User: The target is nitrogen fixation nifHD region GlnB-like protein 1 from Methanothermococcus thermolithotrophicus.

Target sequence: MKMIKAIVRPDKVDDIVDSLENAGYPAFTKINSVGRGKQGGLKVGEIFYDELPKTILLIAVNDDEVDEVVGLIKSSASTGNFGDGKIFIQPITEAYTIRTGETGI

Starting minibinder: GPVVTITLTEEQVEVLRKLLNAAEGGDLTAFEELVDSFSPEEQEIVEELFKIVSALAGTNEDKNPTYGGEIKVELSPEEVDDLYDYILMWRASQ

A model of the two together, with the target as the first chain:
């Protein structure tokens, strides 16, 4: 199992979500670029005012689904310019469904 | 290719070098563990660097240095993007 963590342009999120839903990946978590600075300031939404904020998408997938999901995000999110973002892939050690107590995704 | 020049303190340069080296490694977990190991003062420098690279990310415009150091540092657009993306993920993990 893998967690896909995608940093994407906010104006690409709807296209990415549509692409993922159409391919059978409707479950994701969206996090706006919100910072916890040591200056005690939390801002919902934009962290800095000189740049467009980014959105973080978190998508849990099985190992055999990683290549498809990465491909869908890349094709939906890319403009070809610096600042398009980055996709990180990290292992999930364990997952449990709270309703059933079952393991896995 | 194009570079961005910023002016930093010696302490900011030292933190920046550690972050760039960790980002080059391509391991987000290792990067986050490095930043988690920093002192409160060093983590404050990470937040300052994040403000700088956020203003520089996705633009070709020349930006002024953020704080009163005397050390000139050149960053590629790729290094600016990497710093932004990795620090953003560390901040989101807090």
């Amino acid at each position: 199992m893998k967690m896909i963590k995608a940093i994407v342009r906010p104006d690409k999120v709807d296209d990415i979500v549509d692409s993922l839903e159409n391919a059978g990946y409707p479950a994701f978590t969206k996090i706006n670029s919100v910072g916890r600075g040591k200056q005690g300031g939390l801002k919902v939404g934009e962290i800095f005012y000189d740049e467009l904020p980014k959105t973080i998408l978190l998508i849990a997938v099985n190992d055999d689904e990683v290549d498809e999901v990465v491909g869908l995000i890349k094709s939906s999110a890319s403009t070809g310019n610096f600042g398009d973002g980055k996709i990180f892939i990290q292992p999930i050690t364990e997952a449990y469904t709270i309703r059933t107590g079952e393991t896995g995704i | 290719g194009p570079v961005v020049t910023i002016t930093l303190t010696e302490e900011q340069v030292e933190v920046l070098r550690k972050l760039l080296n960790a980002a080059e490694g391509g391991d987000l977990t290792a990067f986050e563990e490095l930043v988690d190991s920093f002192s409160p003062e060093e983590q404050e420098i990470v937040e300052e660097l994040f403000k700088i690279v956020s203003a520089l990310a996705g633009t070709n415009e020349d930006k002024n240095p953020t704080y009163g150091g005397e050390i000139k540092v050149e960053l590629s657009p790729e290094e600016v993007d990497d710093l932004y993306d990795y620090i953003l993920m560390w901040r989101a993990s807090q």

Expert: All structures and binding effects here are predicted; none are measured.

User: The first round is Y86E in binder helix 4, where the tyrosine rests against the target's Lys86 and Phe88. Is binding lost?

Expert: Yes, predicted binding declines, so the starting design stays the baseline. Glutamate still reaches target Phe88 but loses Lys86 despite their opposite charges. This spot probably suits a broad ring better than a carboxylate.

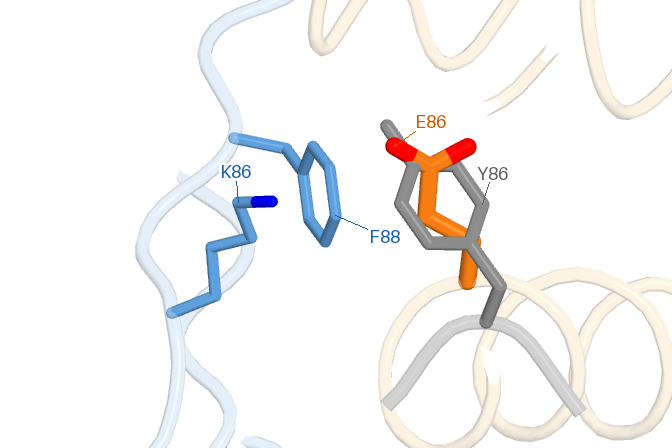
Y86E with target Lys86 and Phe88, showing the old side chain in gray, the new in orange and the target's residues in blue. Here and below, any dashes link polar atoms that lie close in one sampled model; the text follows the consensus of the predictions, so the two can differ.

User: Next come K51S and D85Q. Binder Lys51 has no lasting contact, while Asp85 touches target Ile7 and Lys86. How would you categorise the pair?

Expert: Strongly affinity-reducing in the prediction, and discarded. The serine hydrogen-bonds to the target backbone at Arg36. The glutamine does so at Lys86 and adds contacts with Gly85 and Phe88, but the binder shifts position. Losing the aspartate may matter, though neither change is isolated.

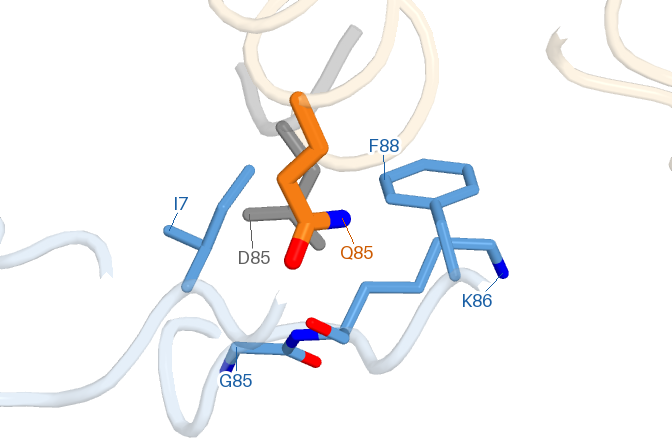
D85Q with target Ile7, Gly85, Lys86 and Phe88.

User: Explain what E44W does. This helix 3 glutamate has no regular partner on the target.

Expert: It enhances predicted binding and becomes the baseline. Tryptophan finds no partner either, so direct contact doesn't explain the gain. The effect may be indirect: binder Leu56 now meets target Tyr49, binder Tyr84 meets target Leu52, and binder Asp85 forms a salt bridge with target Lys54.

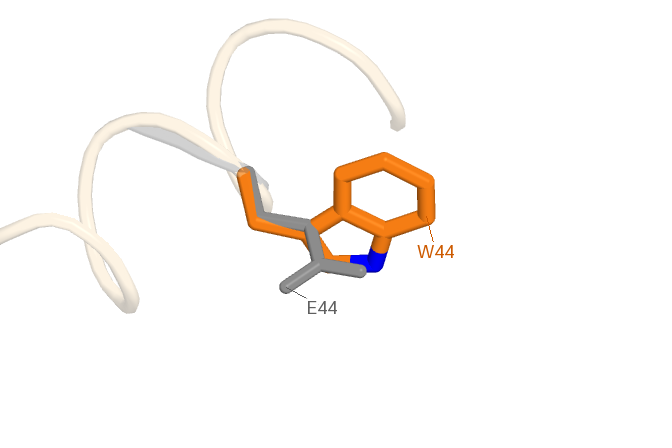
E44W, with the old binder overlaid on the new pose and no target residue near enough to draw.

User: E10K and N21D in helix 1 and N64T in a loop all replace residues outside the interface. Is binding lost?

Expert: No, it's predicted to be roughly preserved, and the baseline stands. The replacements don't engage the target either, which probably explains the tolerance, although some contacts elsewhere with target Leu42 and Tyr49 lapse.

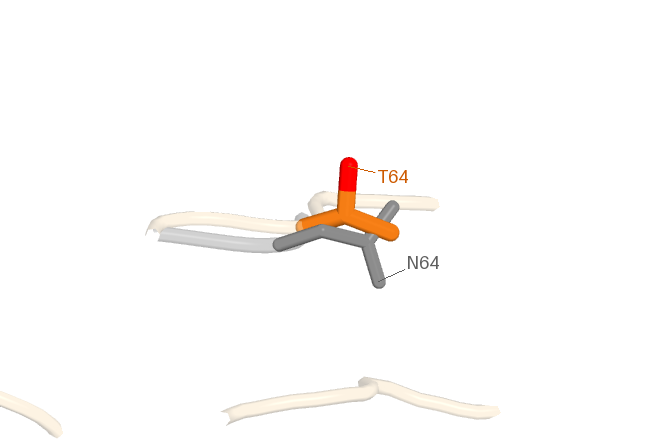
N64T, with no target residue within drawing range.

User: Categorise K63L, E78F and D81N together. The loop lysine touches target Tyr49. Both helix 4 acids touch target Phe82, and the aspartate also hydrogen-bonds to the Gly83 backbone.

Expert: Slightly affinity-enhancing, as modelled, and all three enter the baseline. Leucine and asparagine retain the old contacts, phenylalanine only grazes target Phe82, and the salt bridge to target Lys54 disappears. These contacts don't account for the small gain.

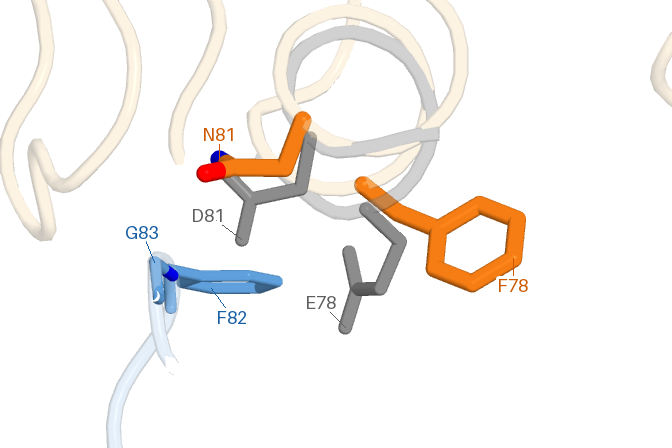
D81N and E78F with target Phe82 and Gly83.

User: What do G58F and L88F do to binding? The helix 3 glycine skims target Leu52, Phe82 and Gly83, and the helix 4 leucine lies against Ile7, Lys54 and Ile56.

Expert: They greatly impair predicted binding and are dropped. Binder Phe58 meets the target from Asp50 to Pro53, while binder Phe88 keeps the leucine's partners and adds Ser33. The pose moves, breaking the backbone hydrogen bond between binder Ser54 and target Leu52. Either ring may be too bulky for the original fit.

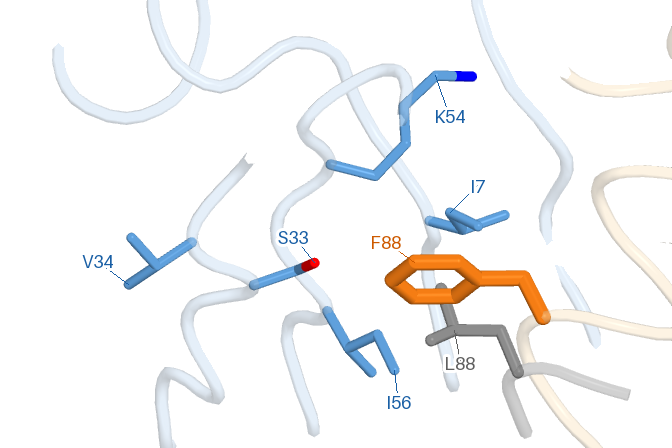
L88F with target Ile7, Ser33, Val34, Lys54 and Ile56.

User: P77F replaces a helix 4 proline that touches target Phe82. Is binding lost?

Expert: No, computed binding is about the same, and the change isn't adopted. The new ring also touches target Phe82, apparently offering little beyond what proline supplies.

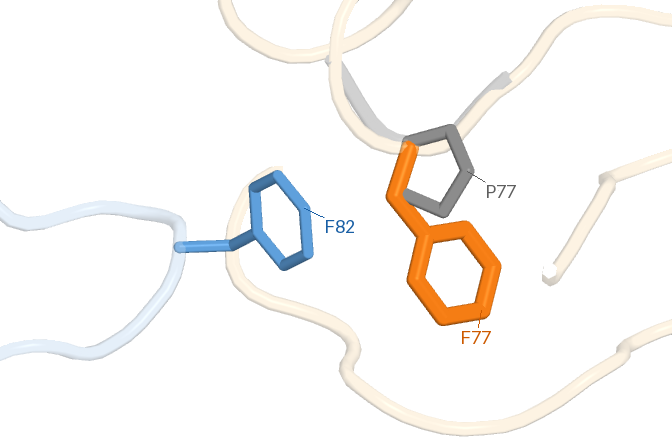
P77F with target Phe82.

User: Categorise Y84Q with D85E. The tyrosine contacts target Leu52 and Lys54 and hydrogen-bonds to the Leu52 backbone. The aspartate contacts target Ile7, Gly85 and Lys86.

Expert: Sharply affinity-reducing in the model, so neither is kept. Glutamine hydrogen-bonds to target Lys54, and glutamate adds a salt bridge to target Lys86, yet the tyrosine's hold on Leu52 is gone and the binder moves. The new polar bonds may not make up for the missing ring, or the longer acid may fit poorly.

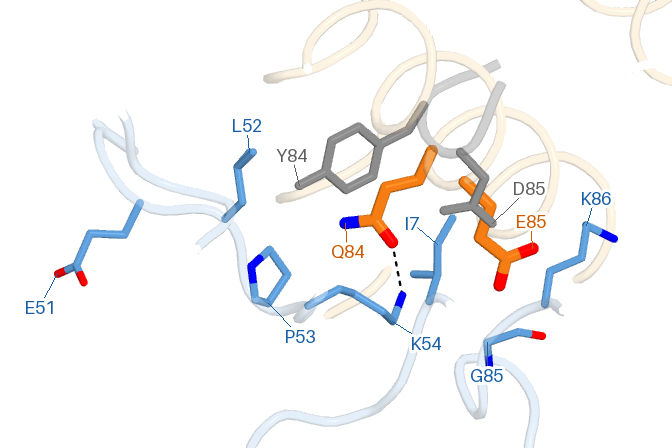
D85E and Y84Q amid target residues including Ile7, Leu52, Lys54 and Lys86.

User: Explain the effect of A55K and Y86F. The helix 3 alanine sits against target Leu42 and Tyr49, and the tyrosine against target Lys86 and Phe88.

Expert: They severely impair predicted binding, and the baseline stays. The binder can't be placed reliably, so its new contacts are unknown. A long, charged lysine may not fit the alanine's hydrophobic surroundings, but losing the tyrosine's hydroxyl could also contribute.

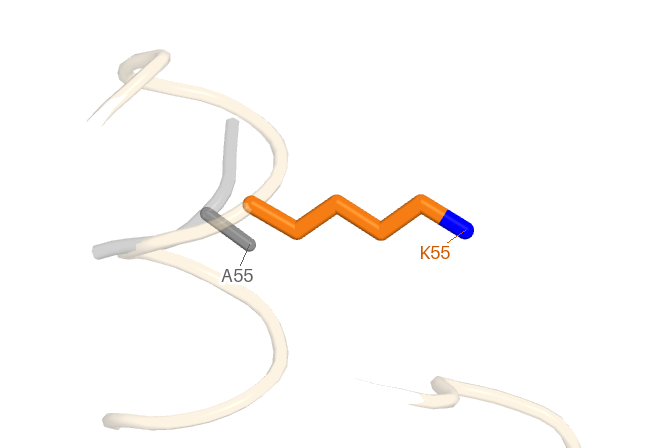
A55K, with the old binder superimposed on the new pose and no target residue close enough to show.

User: L28Y changes a helix 2 leucine touching target Phe88 and Gln90. Is binding lost?

Expert: Yes, predicted binding falls steeply, so leucine stays. Tyrosine has the same partners, but binder Ser54 loses target Glu51 and binder Leu88 loses target Ile56. The larger side chain may disturb the fit elsewhere.

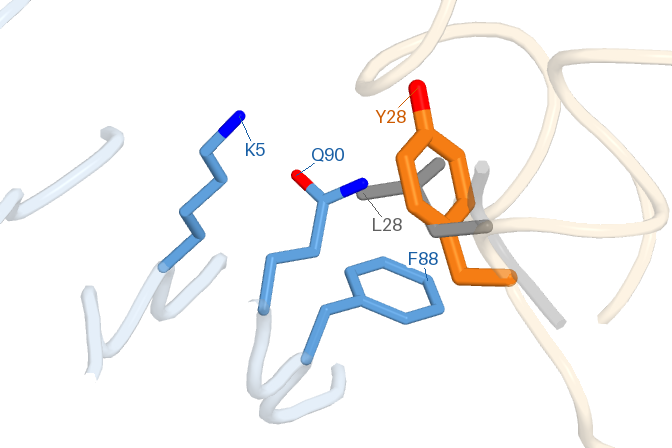
L28Y with target Lys5, Phe88 and Gln90.

User: Categorise F78D with N81D. The phenylalanine brushes target Phe82, while the asparagine rests on it and hydrogen-bonds to the Gly83 backbone.

Expert: Slightly affinity-enhancing by prediction, and both are carried forward. Local contacts are unchanged, leaving the cause unclear. Elsewhere, binder Arg91 gains a salt bridge with target Glu51, which may help.

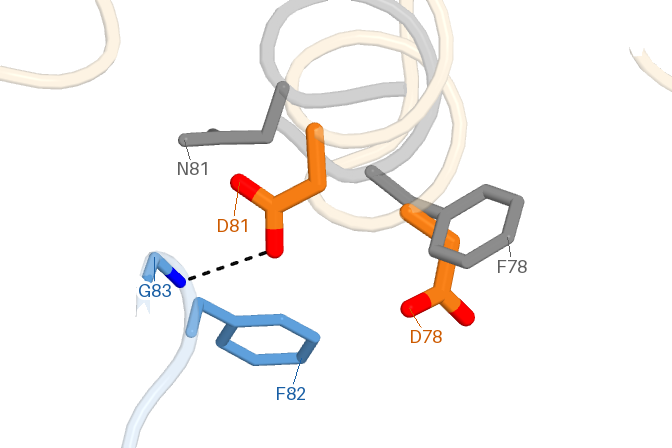
N81D and F78D with target Phe82 and Gly83.

User: What does M89A do? This helix 4 methionine spans target Lys5, Ile7, Ile56 and Phe88.

Expert: It greatly weakens modelled binding and is rejected. Alanine reaches only target Phe88, probably leaving this largely hydrophobic patch of the strands poorly covered.

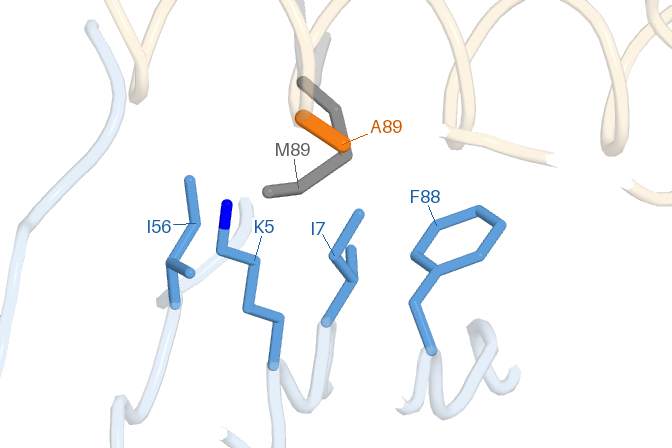
M89A with target Lys5, Ile7, Ile56 and Phe88.

User: This round combines K51S, N60D and M89V. The lysine now touches target Gln39, Gly41 and Leu42, hydrogen-bonding to the Gln39 backbone. The loop asparagine has no stable partner, and the methionine sits as before. Is binding lost?

Expert: No, it's expected to be about preserved, and the baseline is unchanged. On the target, serine touches Lys38 and bonds to the Gln39 and Gly41 backbones, aspartate reaches Phe82, and valine retains Ile7 and Phe88. Valine may cover the patch better than alanine, or the other changes may compensate.

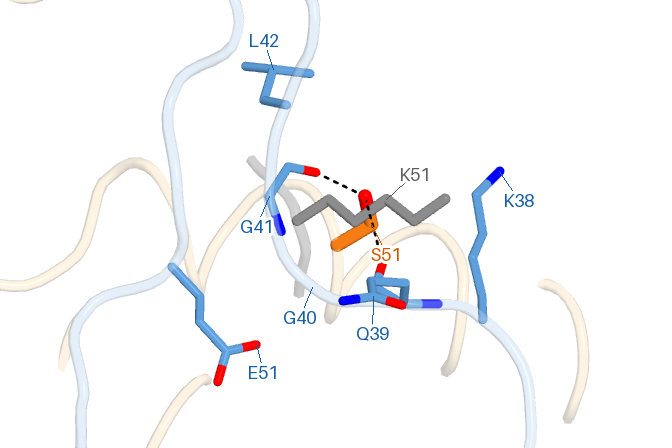
K51S with target Lys38 through Leu42, and Glu51.

User: Categorise F50Y, K51F and Y67I. The helix 3 phenylalanine touches target Glu51, the lysine has the contacts just described, and the loop tyrosine touches target Leu42.

Expert: Affinity-reducing in the prediction, so none is retained. Binder Tyr50 only skims target Ser33 and Glu51. Binder Phe51 lies on target Gly40 and Gly41 without the hydrogen bond, and binder Ile67 disengages. Any of these losses could contribute.

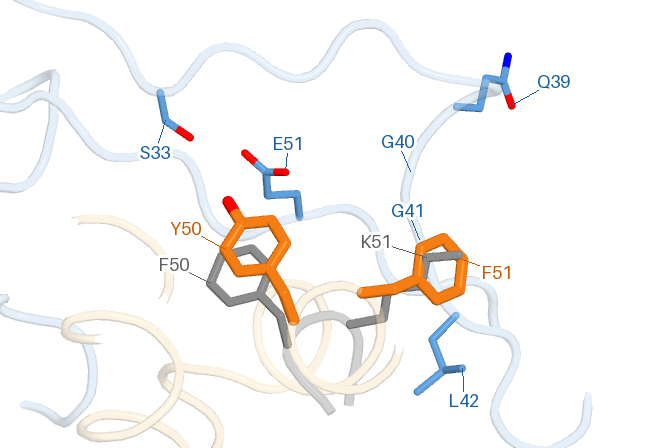
K51F and F50Y with target Ser33, Gln39 through Leu42, and Glu51.

User: Explain what A57I, T59W and M89D do. On the target, the helix 3 alanine grazes Leu52, the loop threonine meets Tyr49, and the methionine covers the patch around Ile7.

Expert: They impair predicted binding severely and are set aside. No dependable binding position emerges. A charge on the hydrophobic patch is a plausible cause, as is crowding from the two larger residues.

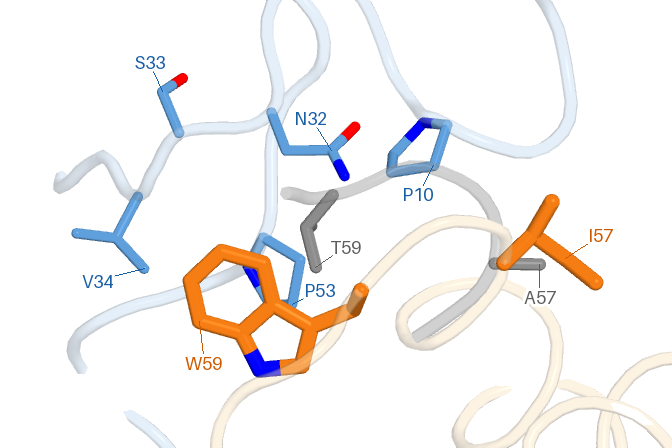
T59W and A57I, with the old binder overlaid on the new pose, beside target Pro10, Asn32, Ser33, Val34 and Pro53.

User: Which design is best overall?

Expert: The baseline from round eleven, which is predicted to bind far better than the start. Its net changes are E44W, K63L and E78D, with position 81 back to aspartate.

Final sequence: GPVVTITLTEEQVEVLRKLLNAAEGGDLTAFEELVDSFSPEEQWIVEELFKIVSALAGTNEDLNPTYGGEIKVELSPDEVDDLYDYILMWRASQ

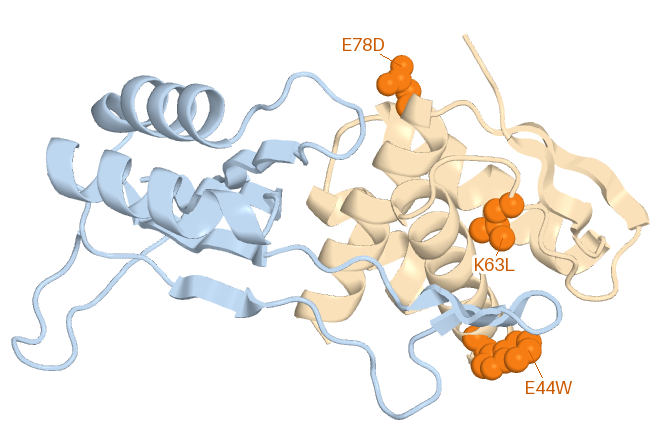
The final complex, with the target pale blue, the binder pale orange and side chains differing from the start as orange spheres.

User: What does this target want from a binder?

Expert: The predictions favor hydrophobic coverage of the target's strands around Ile7, Ile56 and Phe88. Single changes give the clearest evidence, supporting a long nonpolar Met89, an aromatic Tyr86 and a moderately sized Leu28 on the binder.

Combined changes suggest, less firmly, keeping the binder's aromatic Tyr84, short acidic Asp85, aliphatic Leu88, small Ala55 and Gly58, and a hydrogen-bond donor at 51. Binder Trp44 is favored without steady contact of its own, while positions 77, 78 and 81, beside target Phe82, allow some variation.

The predictions argue against trimming binder position 89 to alanine, putting acids at 86 or 89, and adding bulk where small residues already fit. Extra hydrogen bonds or salt bridges are no assurance of better predicted binding when the binder moves out of position.